Designing a nanobody against an RNA-binding protein from Caballeronia choica

The site on this Caballeronia choica RNA-binding protein poses a problem of mixed chemistry. Its strands expose tryptophan, leucine and isoleucine side chains among acidic and basic groups, and the neighboring loops add more charge. A binder has to cover the greasy parts while accommodating polar groups that would otherwise be surrounded by water.

The target sequence is: MADLWMGNVEPGTTDEEIKEFLIKYGFPPFDAIEHIEGDGSRPAVLLTFAGVGPEALRHLQPRVHDMFWKNHKINVQVMKDRSE

The starting nanobody, 125 residues long, is: QVQLQESGGGLVQAGGSLRLSCAASGRHFSYLSMGWFRQAPGKEREFVAAIEWSEGTTKYVDSVKGRFTISRDNSKNTVYLEMNSLKPEDTAVYYCGAAYPEYDPVTRPSGIDYWGQGTQVTVSS

Computed backbone of the complex, before any changes:
Amino acid sequence: MADLWMGNVEPGTTDEEIKEFLIKYGFPPFDAIEHIEGDGSRPAVLLTFAGVGPEALRHLQPRVHDMFWKNHKINVQVMKDRSE
Amino acid sequence: QVQLQESGGGLVQAGGSLRLSCAASGRHFSYLSMGWFRQAPGKEREFVAAIEWSEGTTKYVDSVKGRFTISRDNSKNTVYLEMNSLKPEDTAVYYCGAAYPEYDPVTRPSGIDYWGQGTQVTVSS
């Protein structure tokens, strides 16, 4: 199980759009998504992948990090184990 | 979604010490970079110290280096500021701030997603 942070996502982007984008770049489908509101100016999502570990995500993360997607440069980070 | 509550402020003589605490409620504390800011009357809120979410790297404003130490305890959802060798110019309301991973530096107020209500620190000469 591993979590992926995706920041600076265009407002109004659907969960399905996010899933299809990541699959296009080699990610497995995520199993859960949480929307992070903040003050509303910097929308982000926290994605949970049940069938993979953080190392698998670290290999995939560079494919999409800092990419311009939907007119925004997205910030993609592999989250550390919550027990850490 | 995240609520922050500062405590530990008070009145202390110059040269003294205080320990501030900032308790966070809500989810994902370990994903947050945490910071302390302060605001003296008639001045803008200024950065004091920060501790980032991934490796725990710390940053300090130059005026507090060697005197203040920021730390965090993720098991208690709490960040601390140990303040030693306090000076009258350290007198201010101290605010805890939290930020999600972003490009903006946590050393600026605009980089903070959640604020606490503040705790008063008064250093008498």
């Amino acid at each position: 199980m591993a979590d992926l942070w995706m920041g600076n996502v265009e407002p109004g982007t659907t969960d399905e759009e996010i899933k299809e984008f990541l699959i296009k770049y080699g990610f497995p489908p995520f199993d859960a998504i949480e929307h992070i509101e903040g003050d509303g100016s910097r929308p982000a999502v926290l994605l949970t992948f049940a069938g993979v570990g953080p190392e698998a995500l670290r290999h995939l993360q560079p494919r999409v990090h800092d990419m311009f997607w939907k007119n925004h440069k997205i910030n993609v980070q592999v989250m550390k184990d919550r027990s850490e | 979604q995240v609520q922050l509550q500062e405590s530990g402020g008070g009145l202390v003589q110059a040269g003294g010490s205080l320990r501030l605490s900032c308790a966070a409620s809500g989810r994902h504390f370990s994903y947050l970079s945490m910071g302390w800011f302060r605001q003296a009357p008639g001045k803008e809120r200024e950065f004091v110290a920060a501790i980032e979410w991934s490796e725990g790297t710390t940053k300090y404003v130059d005026s507090v280096k060697g005197r203040f130490t920021i730390s965090r305890d993720n098991s208690k959802n709490t960040v601390y500021l140990e303040m030693n060798s306090l000076k009258p110019e350290d007198t201010a309301v101290y605010y805890c701030g939290a930020a999600y991973p972003e490009y903006d530096p946590v050393t600026r107020p605009s980089g903070i997603d959640y604020w606490g209500q503040g705790t008063q620190v008064t250093v008498s000469s």

Residues are numbered sequentially along each chain, not by an antibody scheme. Every structure and every effect on binding here comes from computation, not experiment. Each round mutates the best design so far, called the reference, and is compared with it.

Is mutating the binder's tyrosine 31 to tryptophan likely to harm binding? Prediction: Yes, likely harmful. In CDR1, the first binding loop, Tyr31 hydrogen-bonds to the target's Asp3 and rests against Leu46 and Met79. With tryptophan, the model finds no reliable binding arrangement. The larger ring, lacking the hydroxyl, may fit poorly here. The starting design remains the reference.

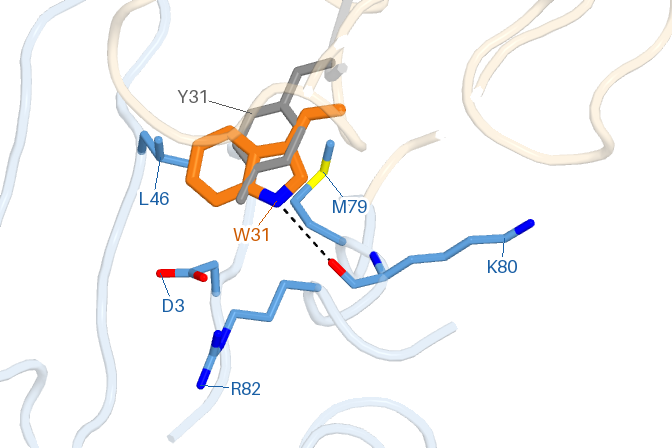
Tyrosine 31 to tryptophan near target Asp3, Leu46 and Met79, with the old side chain gray, the new one orange and target residues blue. Each close-up shows one of several predicted models, with close polar atoms joined by dashes; the description keeps to bonds found in a majority of the models.

Would changing the binder's isoleucine 112 to tyrosine be a gain or a loss for binding? Prediction: Neither one. Neither side chain at this CDR3 position makes lasting contact with the target. The binder's Glu102 and Asp104 lose their contacts with target Arg42, at no evident net cost. The reference stays.

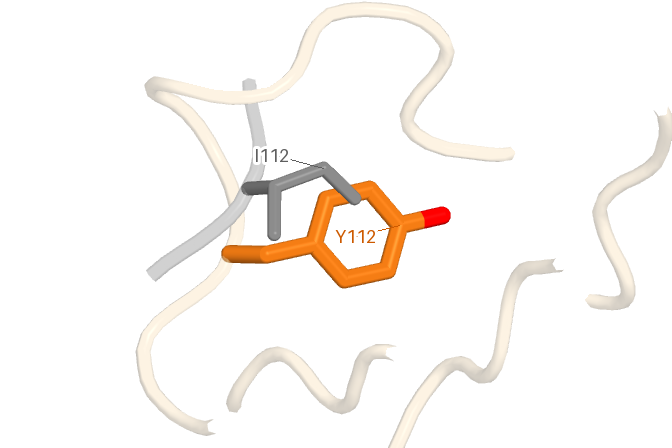
Isoleucine 112 to tyrosine, with no target residue near enough to draw.

Do glutamate 102 to asparagine and isoleucine 112 to tyrosine, made together in CDR3, strengthen the binder's hold? Prediction: Yes, they strengthen binding. Glu102 lies against the target's Arg42 without forming a salt bridge, whereas Asn102 both touches it and hydrogen-bonds to it. Tyr112 still makes no lasting contact, and the binder's His28 stops packing against target Glu34. Since Tyr112 alone was neutral, the shorter, uncharged asparagine probably supplies the gain, although it is not tested alone. Both mutations enter the reference.

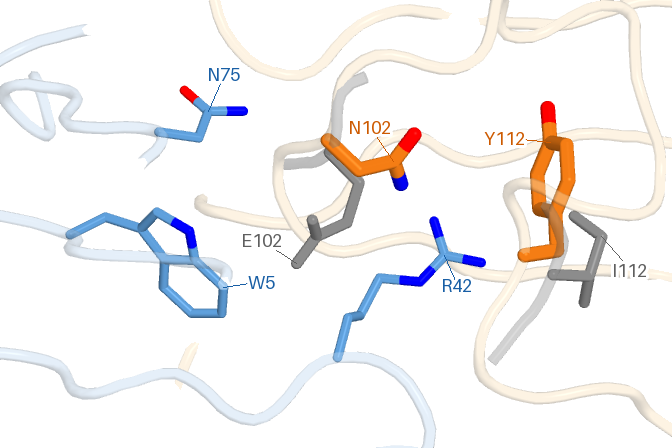
Glutamate 102 to asparagine and isoleucine 112 to tyrosine, with target Trp5, Arg42 and Asn75.

Does changing the binder's tyrosine 103 to phenylalanine loosen its hold? Prediction: No, the hold becomes firmer. This CDR3 tyrosine sits against the target's His65, Asp66, Lys73 and Asn75 and hydrogen-bonds to Asp66 and the Ile74 backbone. Phenylalanine gives up both bonds but packs against all five residues. Burying a hydroxyl means stripping away its water, and those bonds may not repay the cost. Elsewhere, the binder's Asn102 loses its hydrogen bond to Arg42, and His28 regains its packing against Glu34. Phe103 is carried forward.

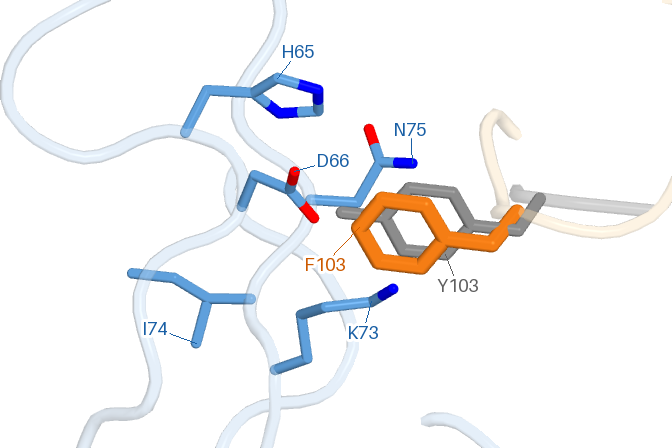
Tyrosine 103 to phenylalanine among target His65, Asp66, Lys73, Ile74 and Asn75.

True or false: mutating the binder's tyrosine 114 to lysine strengthens binding. Prediction: False; binding gets weaker. Tyr114, at the end of CDR3, lies against Gly38 in a target loop, while lysine finds no stable partner. Glycine leaves the backbone exposed, which plausibly suits a flat ring better than a flexible, charged chain. The binder's Phe103 also loses contact with target Asp66, though Pro101 gains a backbone hydrogen bond to target Trp5. Tyr114 stays.

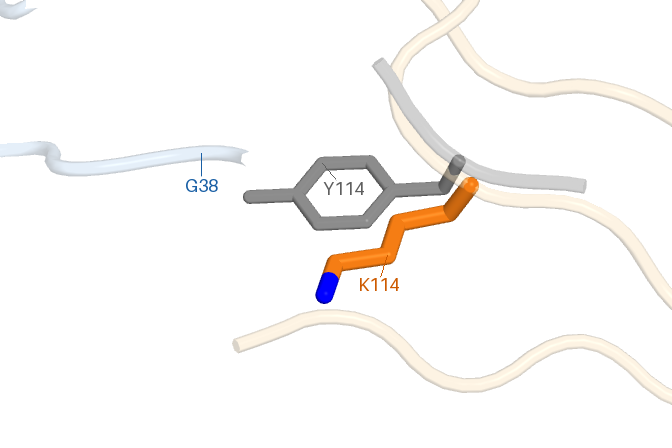
Tyrosine 114 to lysine beside target Gly38.

Is changing the binder's arginine 27 to glycine likely to harm binding? Prediction: No, likely beneficial. Arg27 in CDR1 forms a salt bridge with the target's Glu34, and glycine has no lasting target contact. However, the binder's Pro101 gains a backbone hydrogen bond to Trp5, and its Asp113 settles against Gly38. An exposed salt bridge can be worth little, and glycine may let the binder seat itself better, though the contacts do not establish this. Gly27 joins the reference.

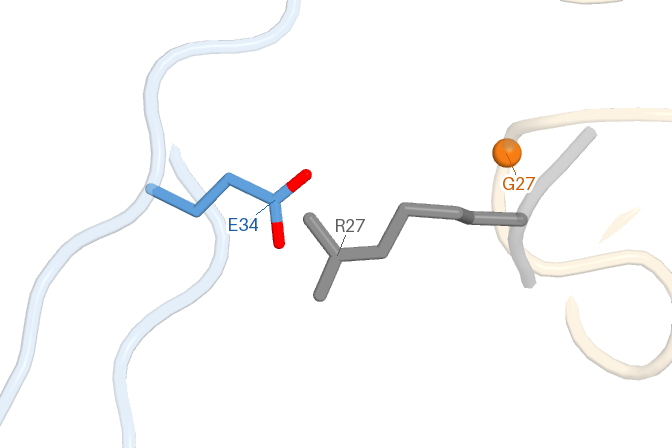
Arginine 27 to glycine near target Glu34.

Would returning the binder's phenylalanine 103 to tyrosine be a gain or a loss? Prediction: A loss. The hydrogen bonds to the target's Asp66 and Ile74 backbone return, but packing against His65 and Ile74 disappears. The neighboring binder residue, Asn102, also loses a backbone hydrogen bond to target Asn75. The hydroxyl seems to secure its partners at the expense of the ring's fit. Phe103 stays.

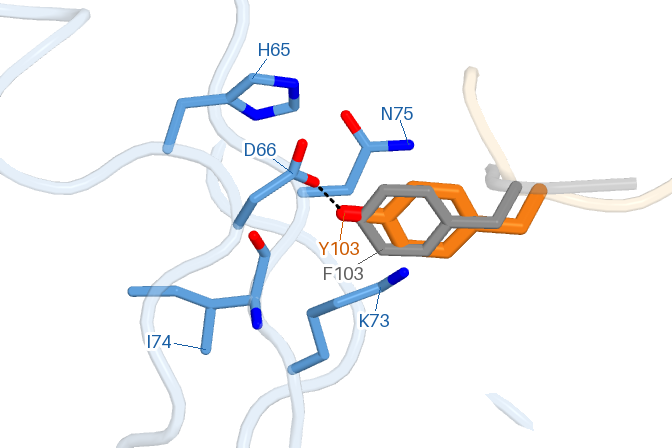
Phenylalanine 103 to tyrosine among target His65, Asp66, Lys73, Ile74 and Asn75.

Does changing the binder's phenylalanine 103 to asparagine strengthen its hold? Prediction: No, binding gets weaker. Asparagine hydrogen-bonds to the target's Asn75 and Lys73 backbone, and the binder's Asp104 gains a salt bridge with Arg42. Yet the ring's packing against His65, Lys73, Ile74 and Asn75 is gone. Together with the tyrosine results, this suggests that the patch rewards nonpolar coverage despite its polar residues. The reference is unchanged.

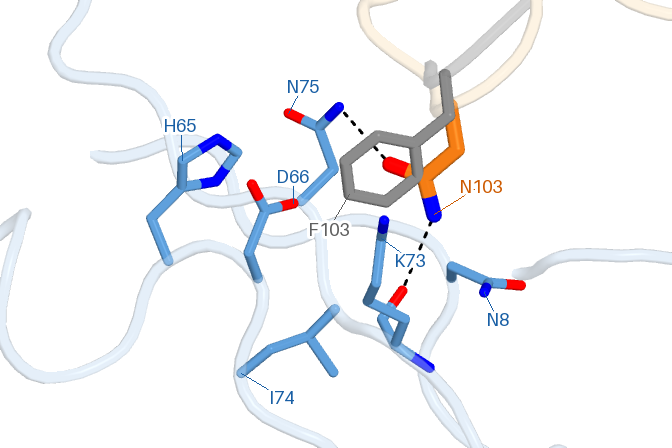
Phenylalanine 103 to asparagine near target His65, Lys73, Ile74 and Asn75.

Does mutating the binder's histidine 28 to tryptophan reduce its hold? Prediction: Yes, the hold is greatly reduced. His28 in CDR1 hydrogen-bonds to the target's Glu34 and nestles against Glu34 and Leu46. The tryptophan variant cannot be placed on the target with confidence, perhaps because the double ring is too bulky. His28 stays.

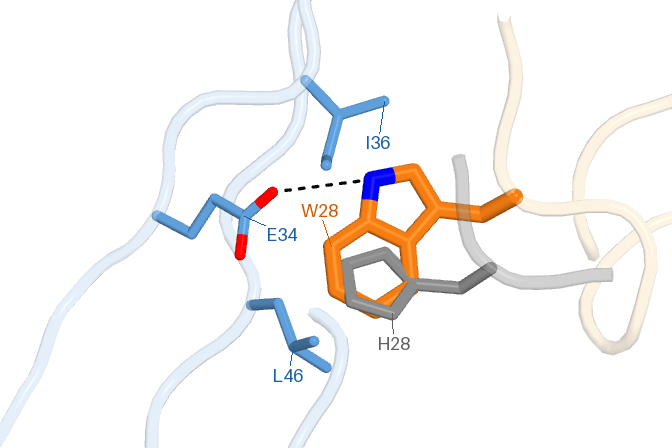
Histidine 28 to tryptophan near target Glu34, Ile36 and Leu46.

True or false: changing the binder's histidine 28 to tyrosine strengthens binding. Prediction: False; binding gets weaker. Tyrosine keeps histidine's interactions with the target's Glu34 and Leu46 and also reaches Ile36, so the contacts do not explain the loss. A preference for a compact ring would fit both this result and the larger setback with tryptophan. The reference keeps His28.

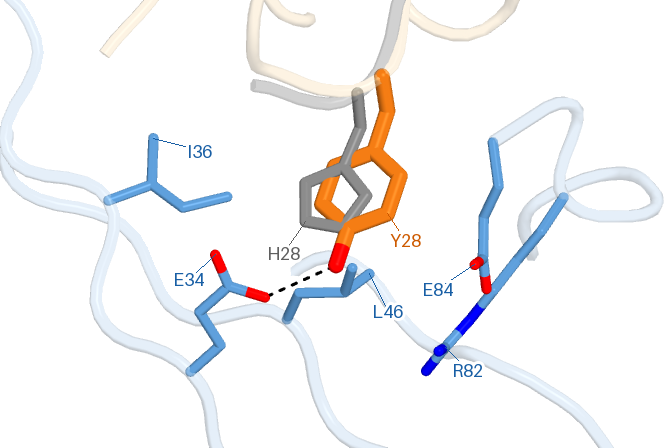
Histidine 28 to tyrosine near target Glu34, Ile36 and Leu46.

Is changing the binder's tyrosine 31 to methionine likely to harm binding? Prediction: Yes, likely harmful. Methionine retains the target's Met79 and touches Trp5, but forfeits Leu46 and the hydrogen bond to Asp3. The binder's Trp53 shifts from Met79 to Lys80, Pro101 loses its bond to Trp5, and Asp113 leaves Gly38. Since tryptophan also fares worse, this spot appears to need tyrosine's particular shape and hydroxyl. Tyr31 stays.

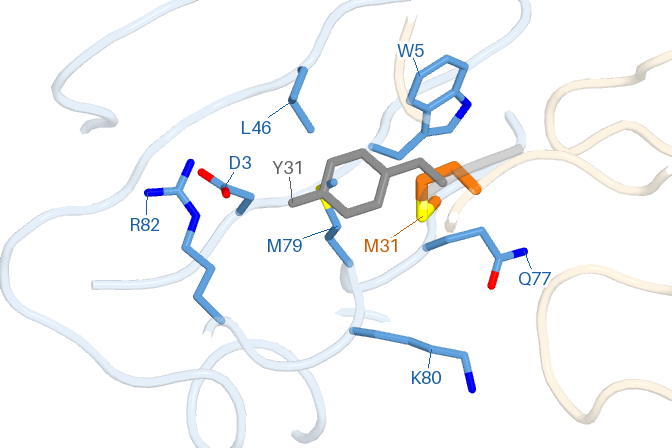
Tyrosine 31 to methionine near target Asp3, Trp5, Leu46 and Met79.

Would mutating the binder's tyrosine 100 to leucine be a gain or a loss? Prediction: A large loss. Tyr100 in CDR3 covers Trp5 and Ile36 on the target's strands. With leucine, no dependable model of the complex emerges. Hydrophobicity alone seems insufficient, as a small branched side chain cannot offer the broad face of a ring. The mutation is dropped.

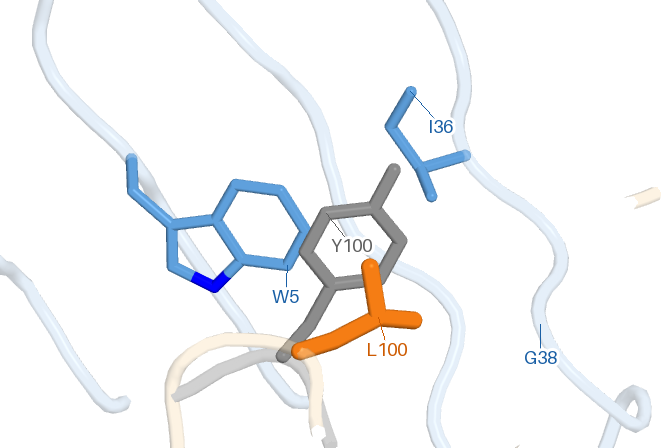
Tyrosine 100 to leucine near target Trp5, Ile36 and Gly38.

Does changing the binder's asparagine 102 to isoleucine strengthen its hold? Prediction: No, binding gets much weaker. Asn102 lies against the target's Arg42, and its backbone hydrogen-bonds to Asn75. The isoleucine variant has no trustworthy bound position. Branching next to the backbone may distort the loop, and a nonpolar group is a poor partner for arginine's charged tip. Asn102 stays.

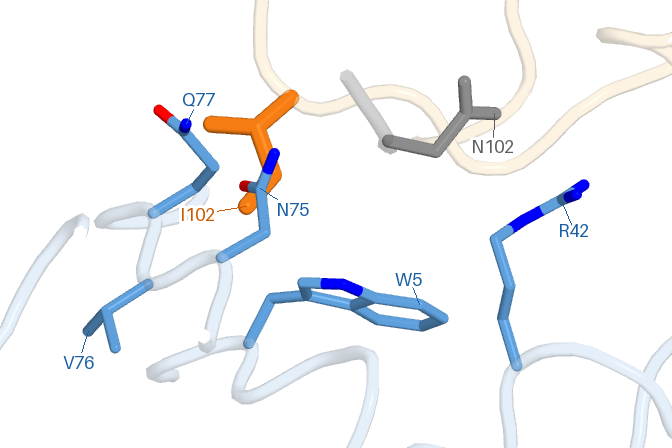
Asparagine 102 to isoleucine, laid onto the earlier design's pose, near target Trp5, Arg42 and Asn75.

Does mutating the binder's tryptophan 53 to lysine loosen its hold? Prediction: Yes, the hold is reduced. Trp53 in CDR2 spans the target's Gln77 and Met79, while lysine only grazes Met79. The binder's Pro101 picks up contact with Met79, but Asp113 loses Gly38. A thin, charged chain probably leaves too much of this surface uncovered. Trp53 stays.

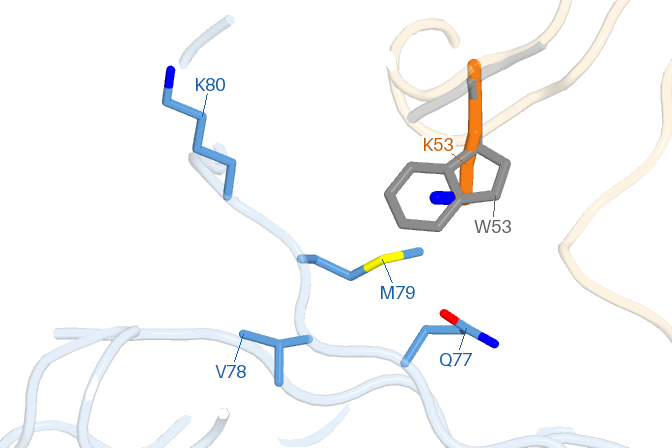
Tryptophan 53 to lysine near target Gln77, Met79 and Lys80.

True or false: changing the binder's tyrosine 100 to tryptophan strengthens binding. Prediction: True, binding improves. Tryptophan meets the same target residues, Trp5 and Ile36, and the binder's Asp113 gains a hydrogen bond to the backbone of target Asp39. The order of leucine, then tyrosine, then tryptophan suggests that this patch rewards a broader aromatic surface. Trp100 enters the reference.

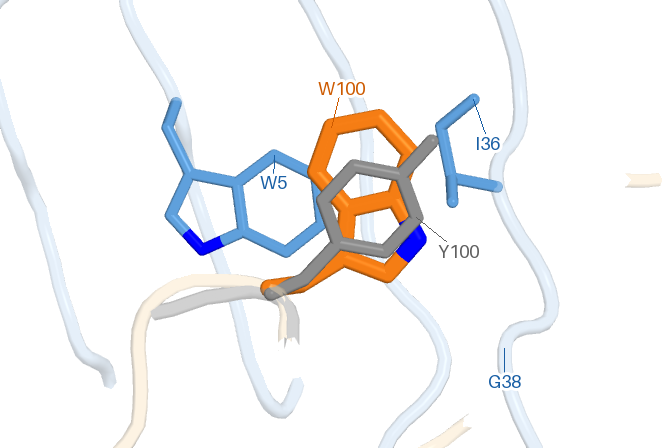
Tyrosine 100 to tryptophan near target Trp5, Ile36 and Gly38.

Are the binder mutations serine 30 to arginine and phenylalanine 103 to tyrosine likely to harm binding when combined? Prediction: Yes, likely very harmful. Ser30 in CDR1 has no lasting target contact, while arginine reaches the target's Glu84. Tyr103 hydrogen-bonds to Asp66 but gives up packing against His65 and Ile74. The binder's Asp104 gains a salt bridge with Arg42, while Asn102 and Asp113 lose their bonds to Asn75 and Asp39. Tyr103 was unfavorable earlier and probably contributes, but Arg30 is not tested alone, so the loss cannot be apportioned. Neither is kept.

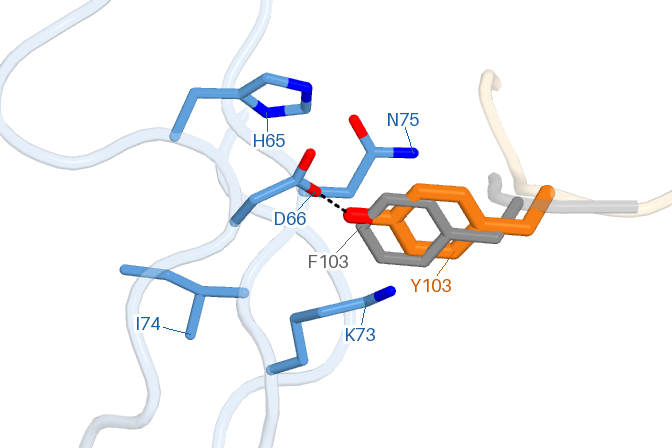
Phenylalanine 103 to tyrosine among target His65, Asp66, Lys73, Ile74 and Asn75.

Would changing the binder's serine 110 to glutamine be a gain or a loss? Prediction: Neither one. Ser110 in CDR3 hydrogen-bonds through its backbone to the target's Arg42, whereas glutamine just brushes Asp39 and Arg42. That bond's disappearance has little apparent cost, suggesting that this position is peripheral. Ser110 stays.

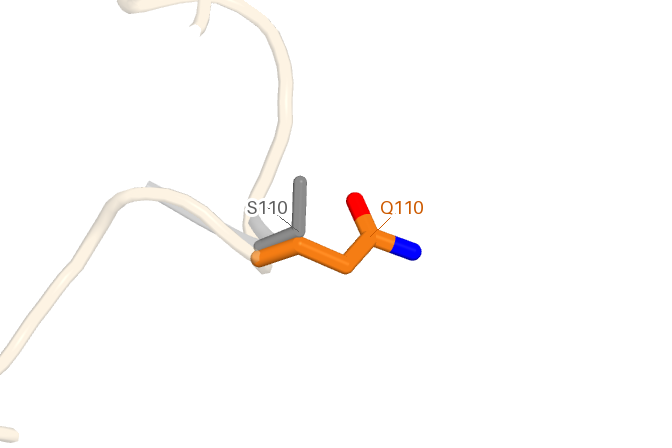
Serine 110 to glutamine, with no target residue near enough to draw.

The best design overall is the reference from round 15, which carries Gly27, Trp100, Asn102, Phe103 and Tyr112. It is predicted to bind far better than the starting nanobody, and its interface is modelled with confidence.

Its sequence is: QVQLQESGGGLVQAGGSLRLSCAASGGHFSYLSMGWFRQAPGKEREFVAAIEWSEGTTKYVDSVKGRFTISRDNSKNTVYLEMNSLKPEDTAVYYCGAAWPNFDPVTRPSGYDYWGQGTQVTVSS

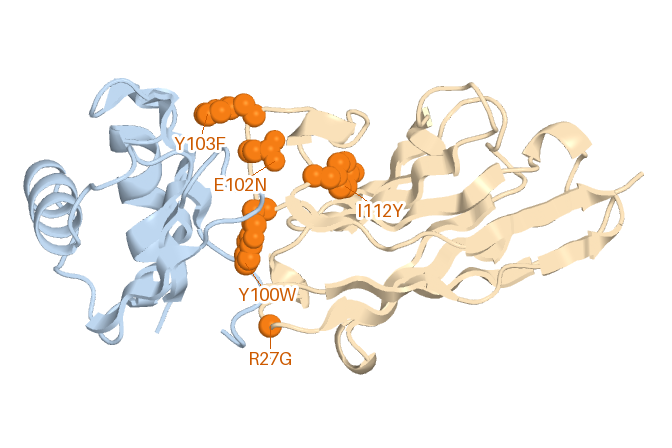
The final complex, with the target pale blue, the binder pale orange and the side chains that differ from the start as orange spheres.

The predictions favor a binder that covers this target with aromatic rings, each matched to its patch. In CDR3, position 100 does best with a broad tryptophan over the target's Trp5 and Ile36, position 103 with a hydroxyl-free phenylalanine against His65, Asp66 and Lys73 through Asn75, and position 114 with tyrosine against Gly38. In the other loops, the binder's Trp53 covers Gln77 and Met79, Tyr31 bonds to Asp3 while touching Leu46 and Met79, and a compact His28 bonds to Glu34.

Around these rings, the predictions favor a small, neutral, polar asparagine at binder position 102 and glycine over arginine at 27, while positions 110 and 112 tolerate the changes tried. The final model also has the binder's Pro101 against target Trp5 and salt bridges from Asp113 to Arg42 and from Glu55 to Lys80, though these binder positions are untested. The predictions argue against larger rings at 28 and 31, nonaromatic replacements for the interface rings, isoleucine at 102, and trading the packing at 103 for extra hydrogen bonds.